Researcher: This site on a bacterial HEPN domain-containing protein mixes aromatic and aliphatic side chains with charges of both signs. A binder has to cover the greasy parts without burying a charge unpartnered.

The target sequence is: MATTGGRAPLDEEEFRRWRSEADRALASAEREAAAGAHNWACFLAEQAAQLGLKGLLHGLGLGPWGHDLPRLGARAAEAGIEVPTGIREVLARLGRHYIPPRYPDAHPSGPPGEHYTEADSRQAAEDARAVLAFVDGAWEVLRG

The starting design, a 64-residue minibinder, is: DEDEDEDEDEADYDALEADVLFLVALDSLAESGGLPDPEEYRRLKAEARARQDRIMARLARRRR

Folding the sequences together gives this model.
């Protein structure tokens, strides 16, 4: 269905493509957590949420620019998607796992393994699931 | 100057995403029984993680 002067047509194929990658990334995060690699689990959970939000923006035909969760959430809000305060808080919390500085004297790369716990990876997975549920709900509203 | 730094950052962000998608694909292949050697799976994951660490360190230095 072509646009008639309103919102551009949704690209469901593109949304499904990115959203499917988000599911796979979350599964990888849970595999890492089960293996005790909690730093990588948190990183992959953050990336799963990014993939979900990028899928939403791509489904709208928008370029998803910004490389952190708060920025991607802001882009969704600019597109007219209601982003609840609770989801904004989750995006900030989960987003800290992407390129975090962990030591005052160093420029850390990725989360160090000895600083992450099972509780951290559990929270990150819960946060990622909350973001993906938000993404799914937003897509359903867009579809009408 | 600033445009060059932005181009390098974008390449690094693209590489991080590609490595994530590679790791995710590797896990999917392992779950389907498509990887014959558990040592090769562990080695490939370790190499991808090392690449991601280097890229993230580079990005962190630029974001200061």
């Amino acid at each position: 269905m072509a646009t008639t002067g309103g919102r551009a047509p949704l690209d469901e194929e593109e949304f499904r493509r990115w959203r499917s990658e988000a599911d796979r990334a979350l599964a990888s995060a849970e595999r890492e957590a089960a293996a005790g690699a909690h730093n990588w689990a948190c990183f992959l959970a953050e990336q799963a949420a990014q993939l979900g939000l990028k899928g939403l923006l791509h489904g709208l035909g928008l370029g998803p620019w910004g490389h952190d969760l708060p920025r991607l959430g802001a882009r969704a809000a600019e597109a007219g998607i209601e982003v609840p305060t609770g989801i904004r808080e989750v995006l900030a919390r989960l987003g800290r796992h992407y390129i975090p500085p962990r030591y005052p004297d160093a420029h850390p790369s990725g989360p160090p393994g000895e600083h992450y716990t099972e509780a951290d990876s559990r929270q990150a997975a819960e946060d990622a699931r909350a973001v993906l549920a938000f993404v799914d709900g937003a897509w359903e509203v867009l579809r009408g | 100057d600033e445009d060059e730094d932005e181009d390098e950052d974008e390449a690094d962000y693209d590489a991080l995403e590609a490595d994530v998608l590679f790791l995710v694909a590797l896990d999917s292949l392992a779950e389907s029984g498509g990887l014959p050697d558990p040592e090769e799976y562990r080695r490939l994951k370790a190499e991808a993680r090392a690449r991601q660490d280097r890229i993230m360190a580079r990005l962190a230095r630029r974001r200061r």

Modeller: The binder meets the site with two helices. All structures and binding effects here are predictions from modelled interfaces, not measurements. Mutations are always in the binder, and each variant is compared with the parent, the best design so far.

Researcher: In L23F+D53A, Leu23 starts with no steady contact, while Asp53 rests on target Trp40. Is that a gain, a loss or neutral for binding?

Modeller: A predicted gain, and this becomes the parent. Phe23 reaches target Leu44, Ala53 only grazes Trp40, and binder Arg63 gains a hydrogen bond to the target's Ile99 backbone. The ring plausibly buries more nonpolar surface, though either mutation could be responsible.

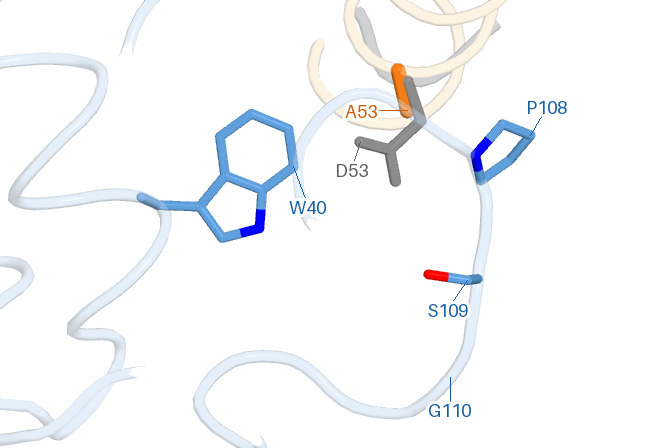
D53A near target Trp40 and Pro108, with the old side chain gray, the new one orange and target residues blue. Here and below, any dashes link polar atoms that lie close in one sampled model; the discussion ignores those that don't recur across predictions.

Researcher: Glu17 touches target Trp18 and pairs with Lys54, Leu21 lies against target Glu21 and Leu51, and Asp27 engages target Ser28 and Arg31. Does E17F+L21Y+D27Q bind less well than the parent?

Modeller: Yes, far less well in the prediction, with no reliable pose. Removing two salt bridges while adding two bulky rings is a likely cause.

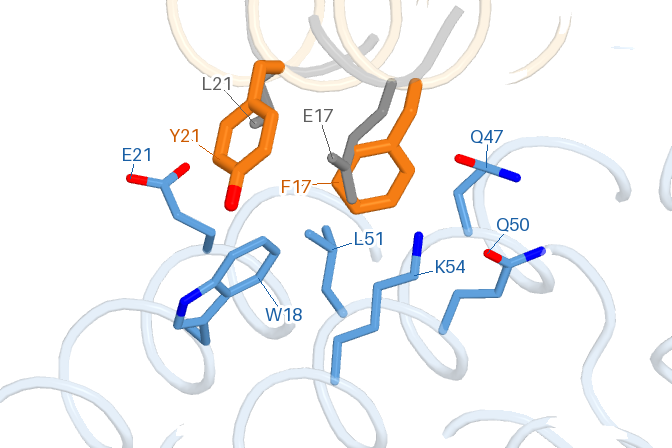
E17F+L21Y beside target Trp18, Glu21, Leu51 and Lys54.

Researcher: Consider Y13H+V24F+L59F. Tyr13 touches target His67, Tyr98 and Ile99, Val24 meets target Arg24 and Ala25, and Leu59 meets target Ile99. Does this raise, lower or preserve binding?

Modeller: It lowers predicted binding sharply, and the binder's placement becomes uncertain. The phenylalanines may crowd the site.

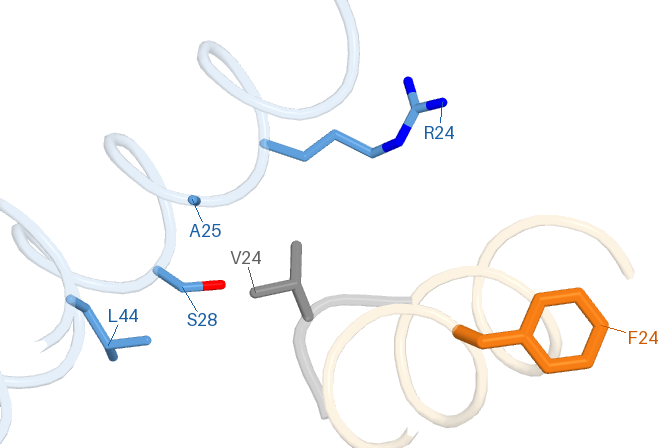
V24F, laid onto the parent's pose, with target Arg24, Ala25, Ser28 and Leu44.

Researcher: Ser28 of the binder skims target Arg24 and Arg31, and Ala53 skims target Trp40 and Pro108. Does S28V+A53E damage binding?

Modeller: It does; modelled binding suffers. Val28 settles on target Arg24 and Glu53 on target Trp40, but the pose shifts and binder Arg63 loses its hydrogen bond. The local gains may come at the expense of overall fit.

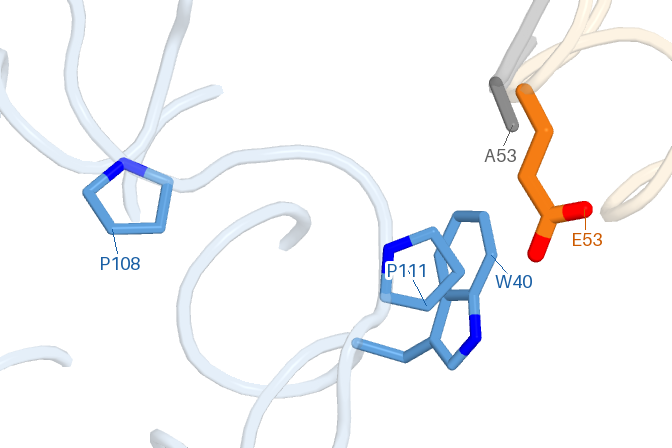
A53E with target Trp40, Pro108 and Pro111.

Researcher: Glu10 hydrogen-bonds to target His67, and Val24 sits against target Arg24 and Ala25. What consequence does E10N+V24S have?

Modeller: Binding is predicted to weaken. Asn10 keeps the hydrogen bond but no longer lies against His67, and Ser24 loses Ala25. The smaller polar side chains probably cover less of the target.

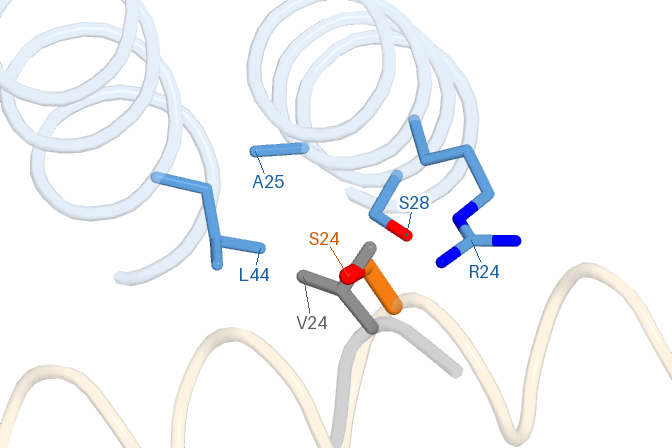
V24S among target Arg24, Ala25, Ser28 and Leu44.

Researcher: Glu31 forms a salt bridge with target Arg31, and Tyr41 has no steady partner. How would you label E31D+Y41H: gain, loss or neutral?

Modeller: A computed gain, so both mutations carry forward. Asp31 keeps the bridge, and His41 just brushes the same arginine. Binder Asp27 now also lies against it, and Phe23 reaches target Glu32. The shorter acid may let the first helix sit closer, but its effect is not isolated.

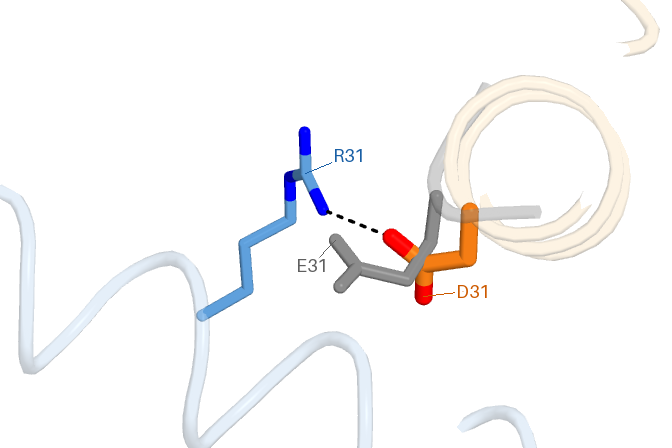
E31D facing target Arg31.

Researcher: Val24 still contacts target Arg24 and Ala25, while Ala60, late in the second helix, hardly reaches target Ile99. Does V24L+A60V bind less well?

Modeller: Yes, it is expected to bind much less well. Leu24 keeps both partners and Val60 reaches target Tyr103, but binder Leu16, Leu21 and Met56 lose target Tyr98, Leu51 and Trp40, respectively. In this parent, the added bulk may loosen packing elsewhere.

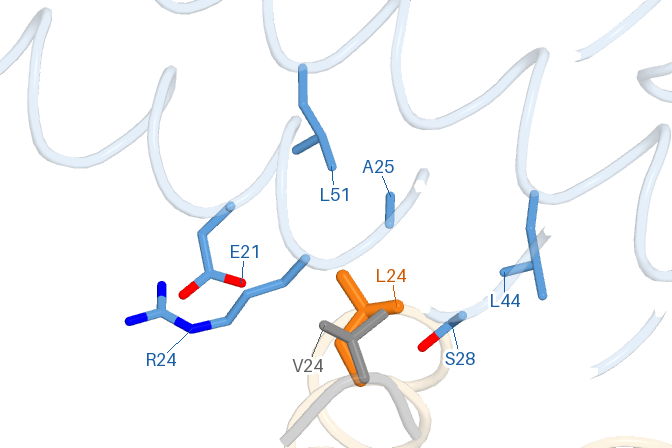
V24L with target Glu21, Arg24, Ala25 and Leu51.

Researcher: Take V24P+L29A, which changes that same valine and Leu29, a residue without a steady contact. Is binding raised, lowered or preserved?

Modeller: Greatly lowered in the prediction, and no dependable pose emerges. Proline lacks the backbone hydrogen a helix uses for bonding, so it probably distorts the first helix.

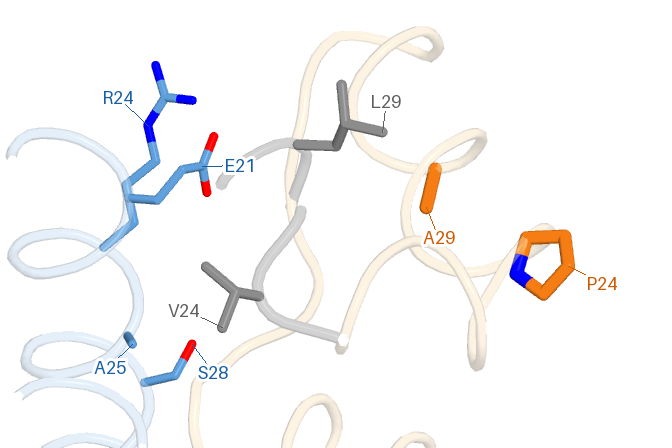
V24P+L29A, superimposed on the parent's pose, near target Arg24, Ala25 and Ser28.

Researcher: Val20 nestles against target Phe43 and Gln47, and Arg61 pairs with target Asp105. Assess whether V20H+R61Y damages binding.

Modeller: It does; predicted binding suffers badly, leaving the pose unresolved. Histidine may be too large and polar for the valine's place, and tyrosine cannot replace a salt bridge.

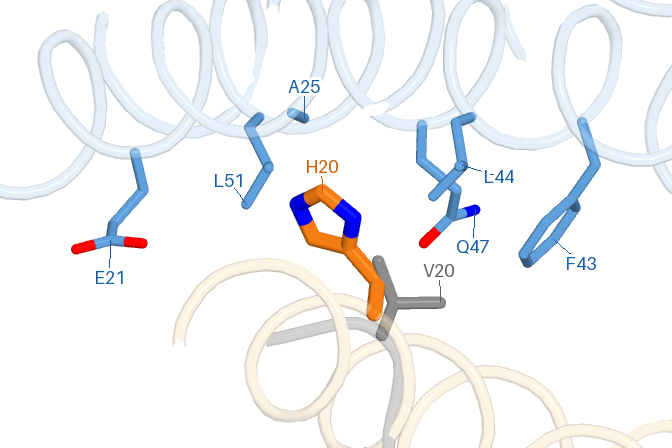
V20H beside target Phe43, Leu44 and Gln47.

Researcher: Glu10 has its hydrogen bond to target His67, and Gln52 leans on target Trp40. What does E10F+Q52Y do to binding?

Modeller: Modelled binding becomes much weaker. Phe10 touches His67 without the hydrogen bond, and Tyr52 contacts target Trp40 and Phe43. The pose shifts and binder Met56 loses both those rings, so the new aromatics may displace useful interactions.

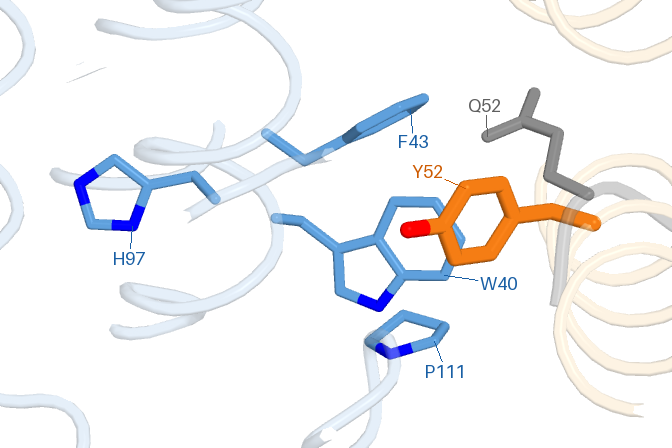
Q52Y with target Trp40, Phe43 and His97.

Researcher: Phe23 touches target Glu32 and Leu44, Asp27 bonds with target Ser28 and Arg31, and Arg49 spans target Glu32 and Trp40. Is F23L+D27N+R49K a gain, a loss or neutral?

Modeller: A large predicted loss. Lys49 retains both partners, but Leu23 loses Glu32, and Asn27 keeps the Ser28 hydrogen bond without the Arg31 salt bridge. The missing ring, the missing charge or both may account for it.

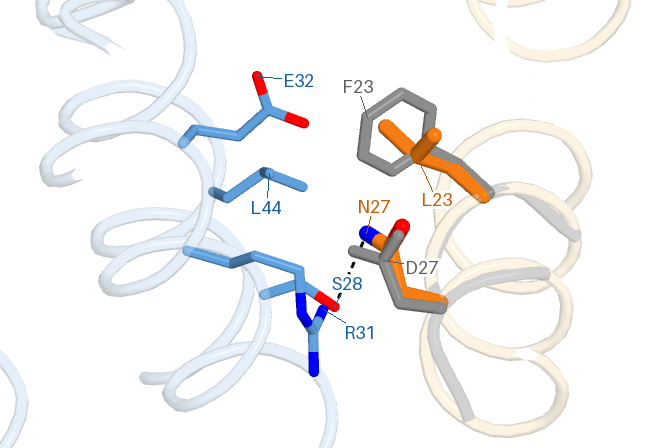
F23L+D27N near target Ser28, Arg31, Glu32 and Leu44.

Researcher: E17D+D27N changes the acids paired with target Lys54 and Arg31, the first also touching target Trp18. Does it bind less well than the parent?

Modeller: Yes, far less well by prediction, with no trustworthy pose. D27N appears in both this variant and the previous one, suggesting that the charge of Asp27 matters, although it is not changed alone.

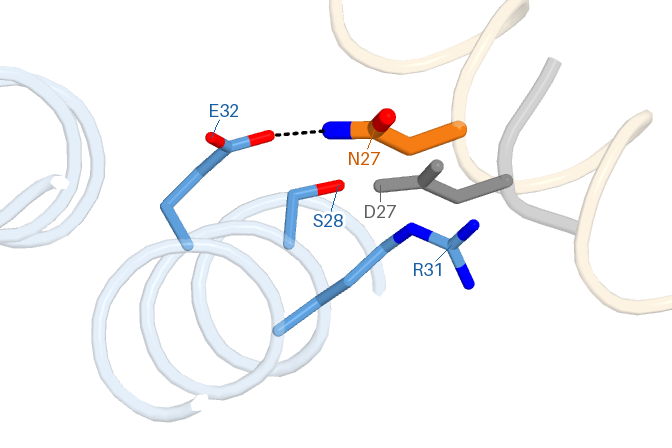
D27N with target Ser28, Arg31 and Glu32.

Researcher: Consider G34E+Q52M+A53E. Gly34 lies in a loop without a steady partner, Gln52 rests on target Trp40, and Ala53 grazes target Trp40 and His107. Does binding rise, fall or hold?

Modeller: Predicted binding rises, making this the parent. Met52 and Glu53 both lie against Trp40, while Glu34 finds no steady partner. Flexible, nonpolar methionine may suit the indole ring better than glutamine does, but the credit cannot be divided.

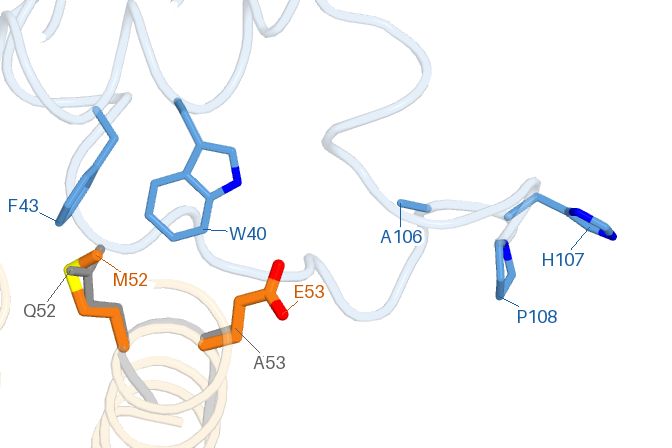
Q52M+A53E beside target Trp40, Phe43, His107 and Pro108.

Researcher: Glu53 now contacts target Trp40, and Ala60 only skims target Ile99. Does E53A+A60V damage binding?

Modeller: It doesn't; computed binding is about the same, and the parent stays. Ala53 touches target Pro108 and Gly110 instead, while Val60 brushes target Ile99 and Pro100. Glutamate at 53 therefore seems dispensable.

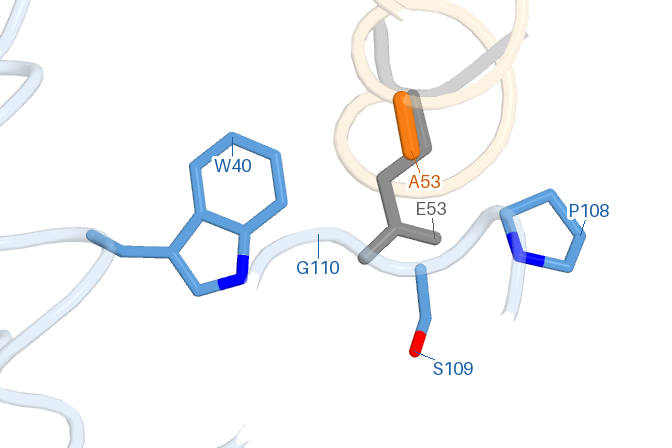
E53A with target Trp40, Pro108 and Gly110.

Researcher: Tyr13 lies against target His67 and Tyr98, and Glu53 against target Trp40. What follows from Y13K+E53A?

Modeller: Predicted binding is essentially unchanged, so neither mutation is kept. Lys13 contacts the same rings, plausibly through its long carbon chain, and Ala53 meets target Trp40 and Tyr103. Binder Asp14 takes over the His67 hydrogen bond from Glu10.

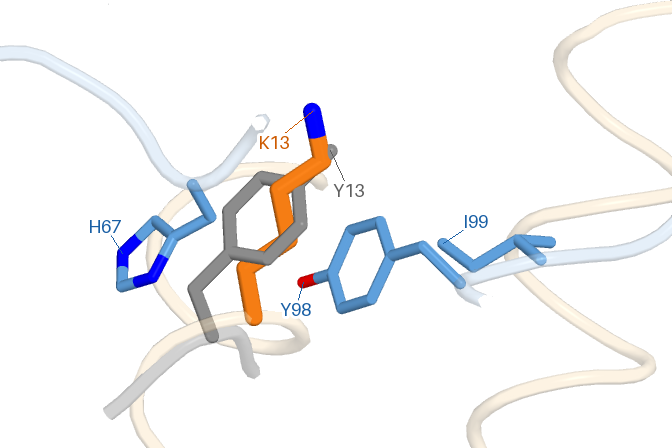
Y13K next to target His67, Tyr98 and Ile99.

Researcher: Leu21 sits against target Glu21 and Leu51, Ala30 has no regular partner, and Leu59 covers target Ile99. Label L21D+A30E+L59N as gain, loss or neutral.

Modeller: A large computed loss, with no convincing placement of the binder. Two nonpolar contacts turn polar, and Asp21 would put a negative charge beside target Glu21. Lost packing and charge repulsion are both plausible causes.

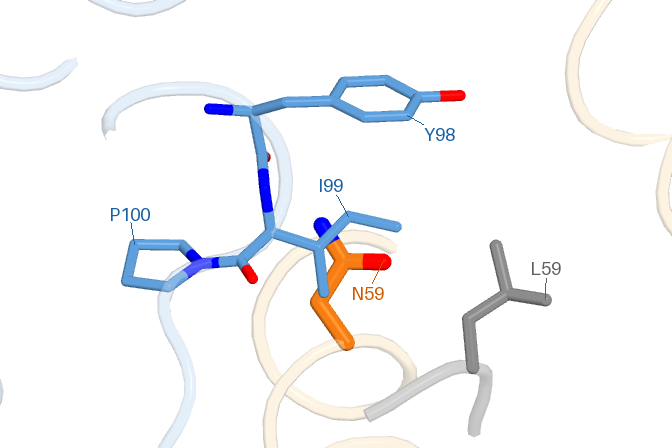
L59N, overlaid on the parent's pose, with target Tyr98, Ile99 and Pro100.

Researcher: Glu17 contacts target Trp18 and Lys54, while the binder's terminal Arg64 has no steady partner. Does E17D+R64Q bind less well than the parent?

Modeller: No, about as well in the prediction, leaving the parent in place. Gln64 remains unengaged. Asp17 gives up Trp18 but keeps the Lys54 salt bridge, so charge seems to matter more than length. This also points toward D27N as the problem in E17D+D27N, though the parents differ.

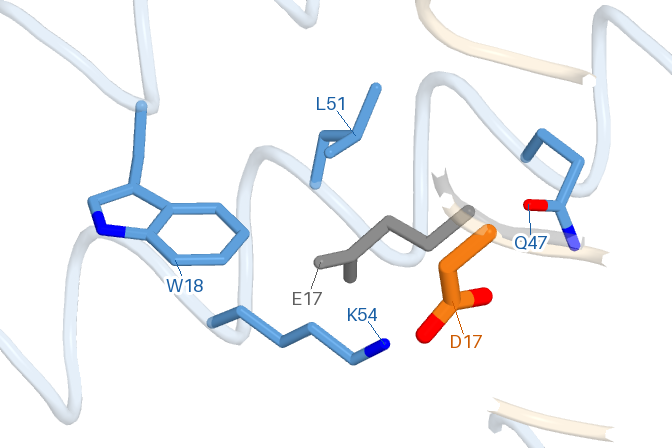
E17D with target Trp18, Leu51 and Lys54.

Researcher: Consider Y13K+V24L+A60V. Tyr13 meets target His67 and Tyr98, Val24 meets target Arg24 and Ala25, and Ala60 grazes target Ile99. Does it raise, lower or preserve binding?

Modeller: It roughly preserves predicted binding, and the parent stays. Lys13 and Leu24 keep those partners, and Val60 reaches target Tyr103. Binder Asp14 again replaces Glu10 at target His67, and Leu21 loses target Leu51. Unlike in the earlier V24L+A60V variant, binder Leu16 and Met56 hold their contacts, so the cost of extra bulk appears to depend on the surrounding sequence.

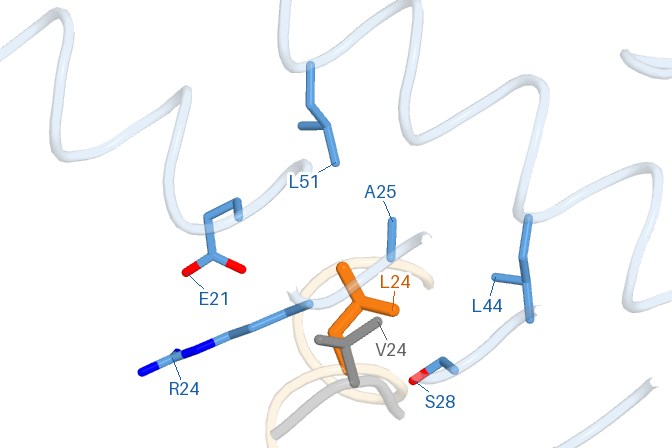
V24L among target Glu21, Arg24, Ala25 and Leu51.

Researcher: Which design comes out best overall?

Modeller: The one carrying L23F+E31D+G34E+Y41H+Q52M+D53E relative to the start. It is predicted to bind far better than the starting design, and its interface is modelled with confidence.

Its sequence is: DEDEDEDEDEADYDALEADVLFFVALDSLADSGELPDPEEHRRLKAEARARMERIMARLARRRR

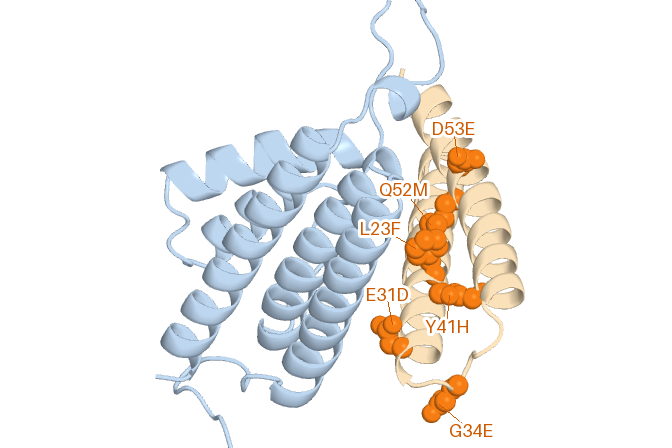
The final complex, with the target pale blue, the binder pale orange and the side chains that differ from the start as orange spheres.

Researcher: What does this target want from a binder?

Modeller: The predictions favor a nonpolar face on the first helix, built from Leu16, Val20, Leu21, Phe23 and Val24, covering target Ala25, Phe43, Leu44, Leu51 and Tyr98. Valine is the safest choice at 20 and 24, with leucine at 24 tolerated in only one setting. Acids flank that face: glutamate or aspartate at 17 for target Lys54, and aspartates at 27 and 31 for target Arg31. An acid at 10 or 14 hydrogen-bonds to target His67.

On the second helix, the favored design sets Met52 and Met56 against target Trp40 and Leu59 against target Ile99, while binder Lys45 and Arg49 pair with target Glu32. Binder positions 13 and 53 are more forgiving.

Because the mutations come in groups, the warnings are inferences. The predictions argue against neutralizing Asp27, putting polar residues in place of the nonpolar contacts, introducing proline into the first helix, and adding rings at 10, 17, 20, 21, 24, 52 or 59.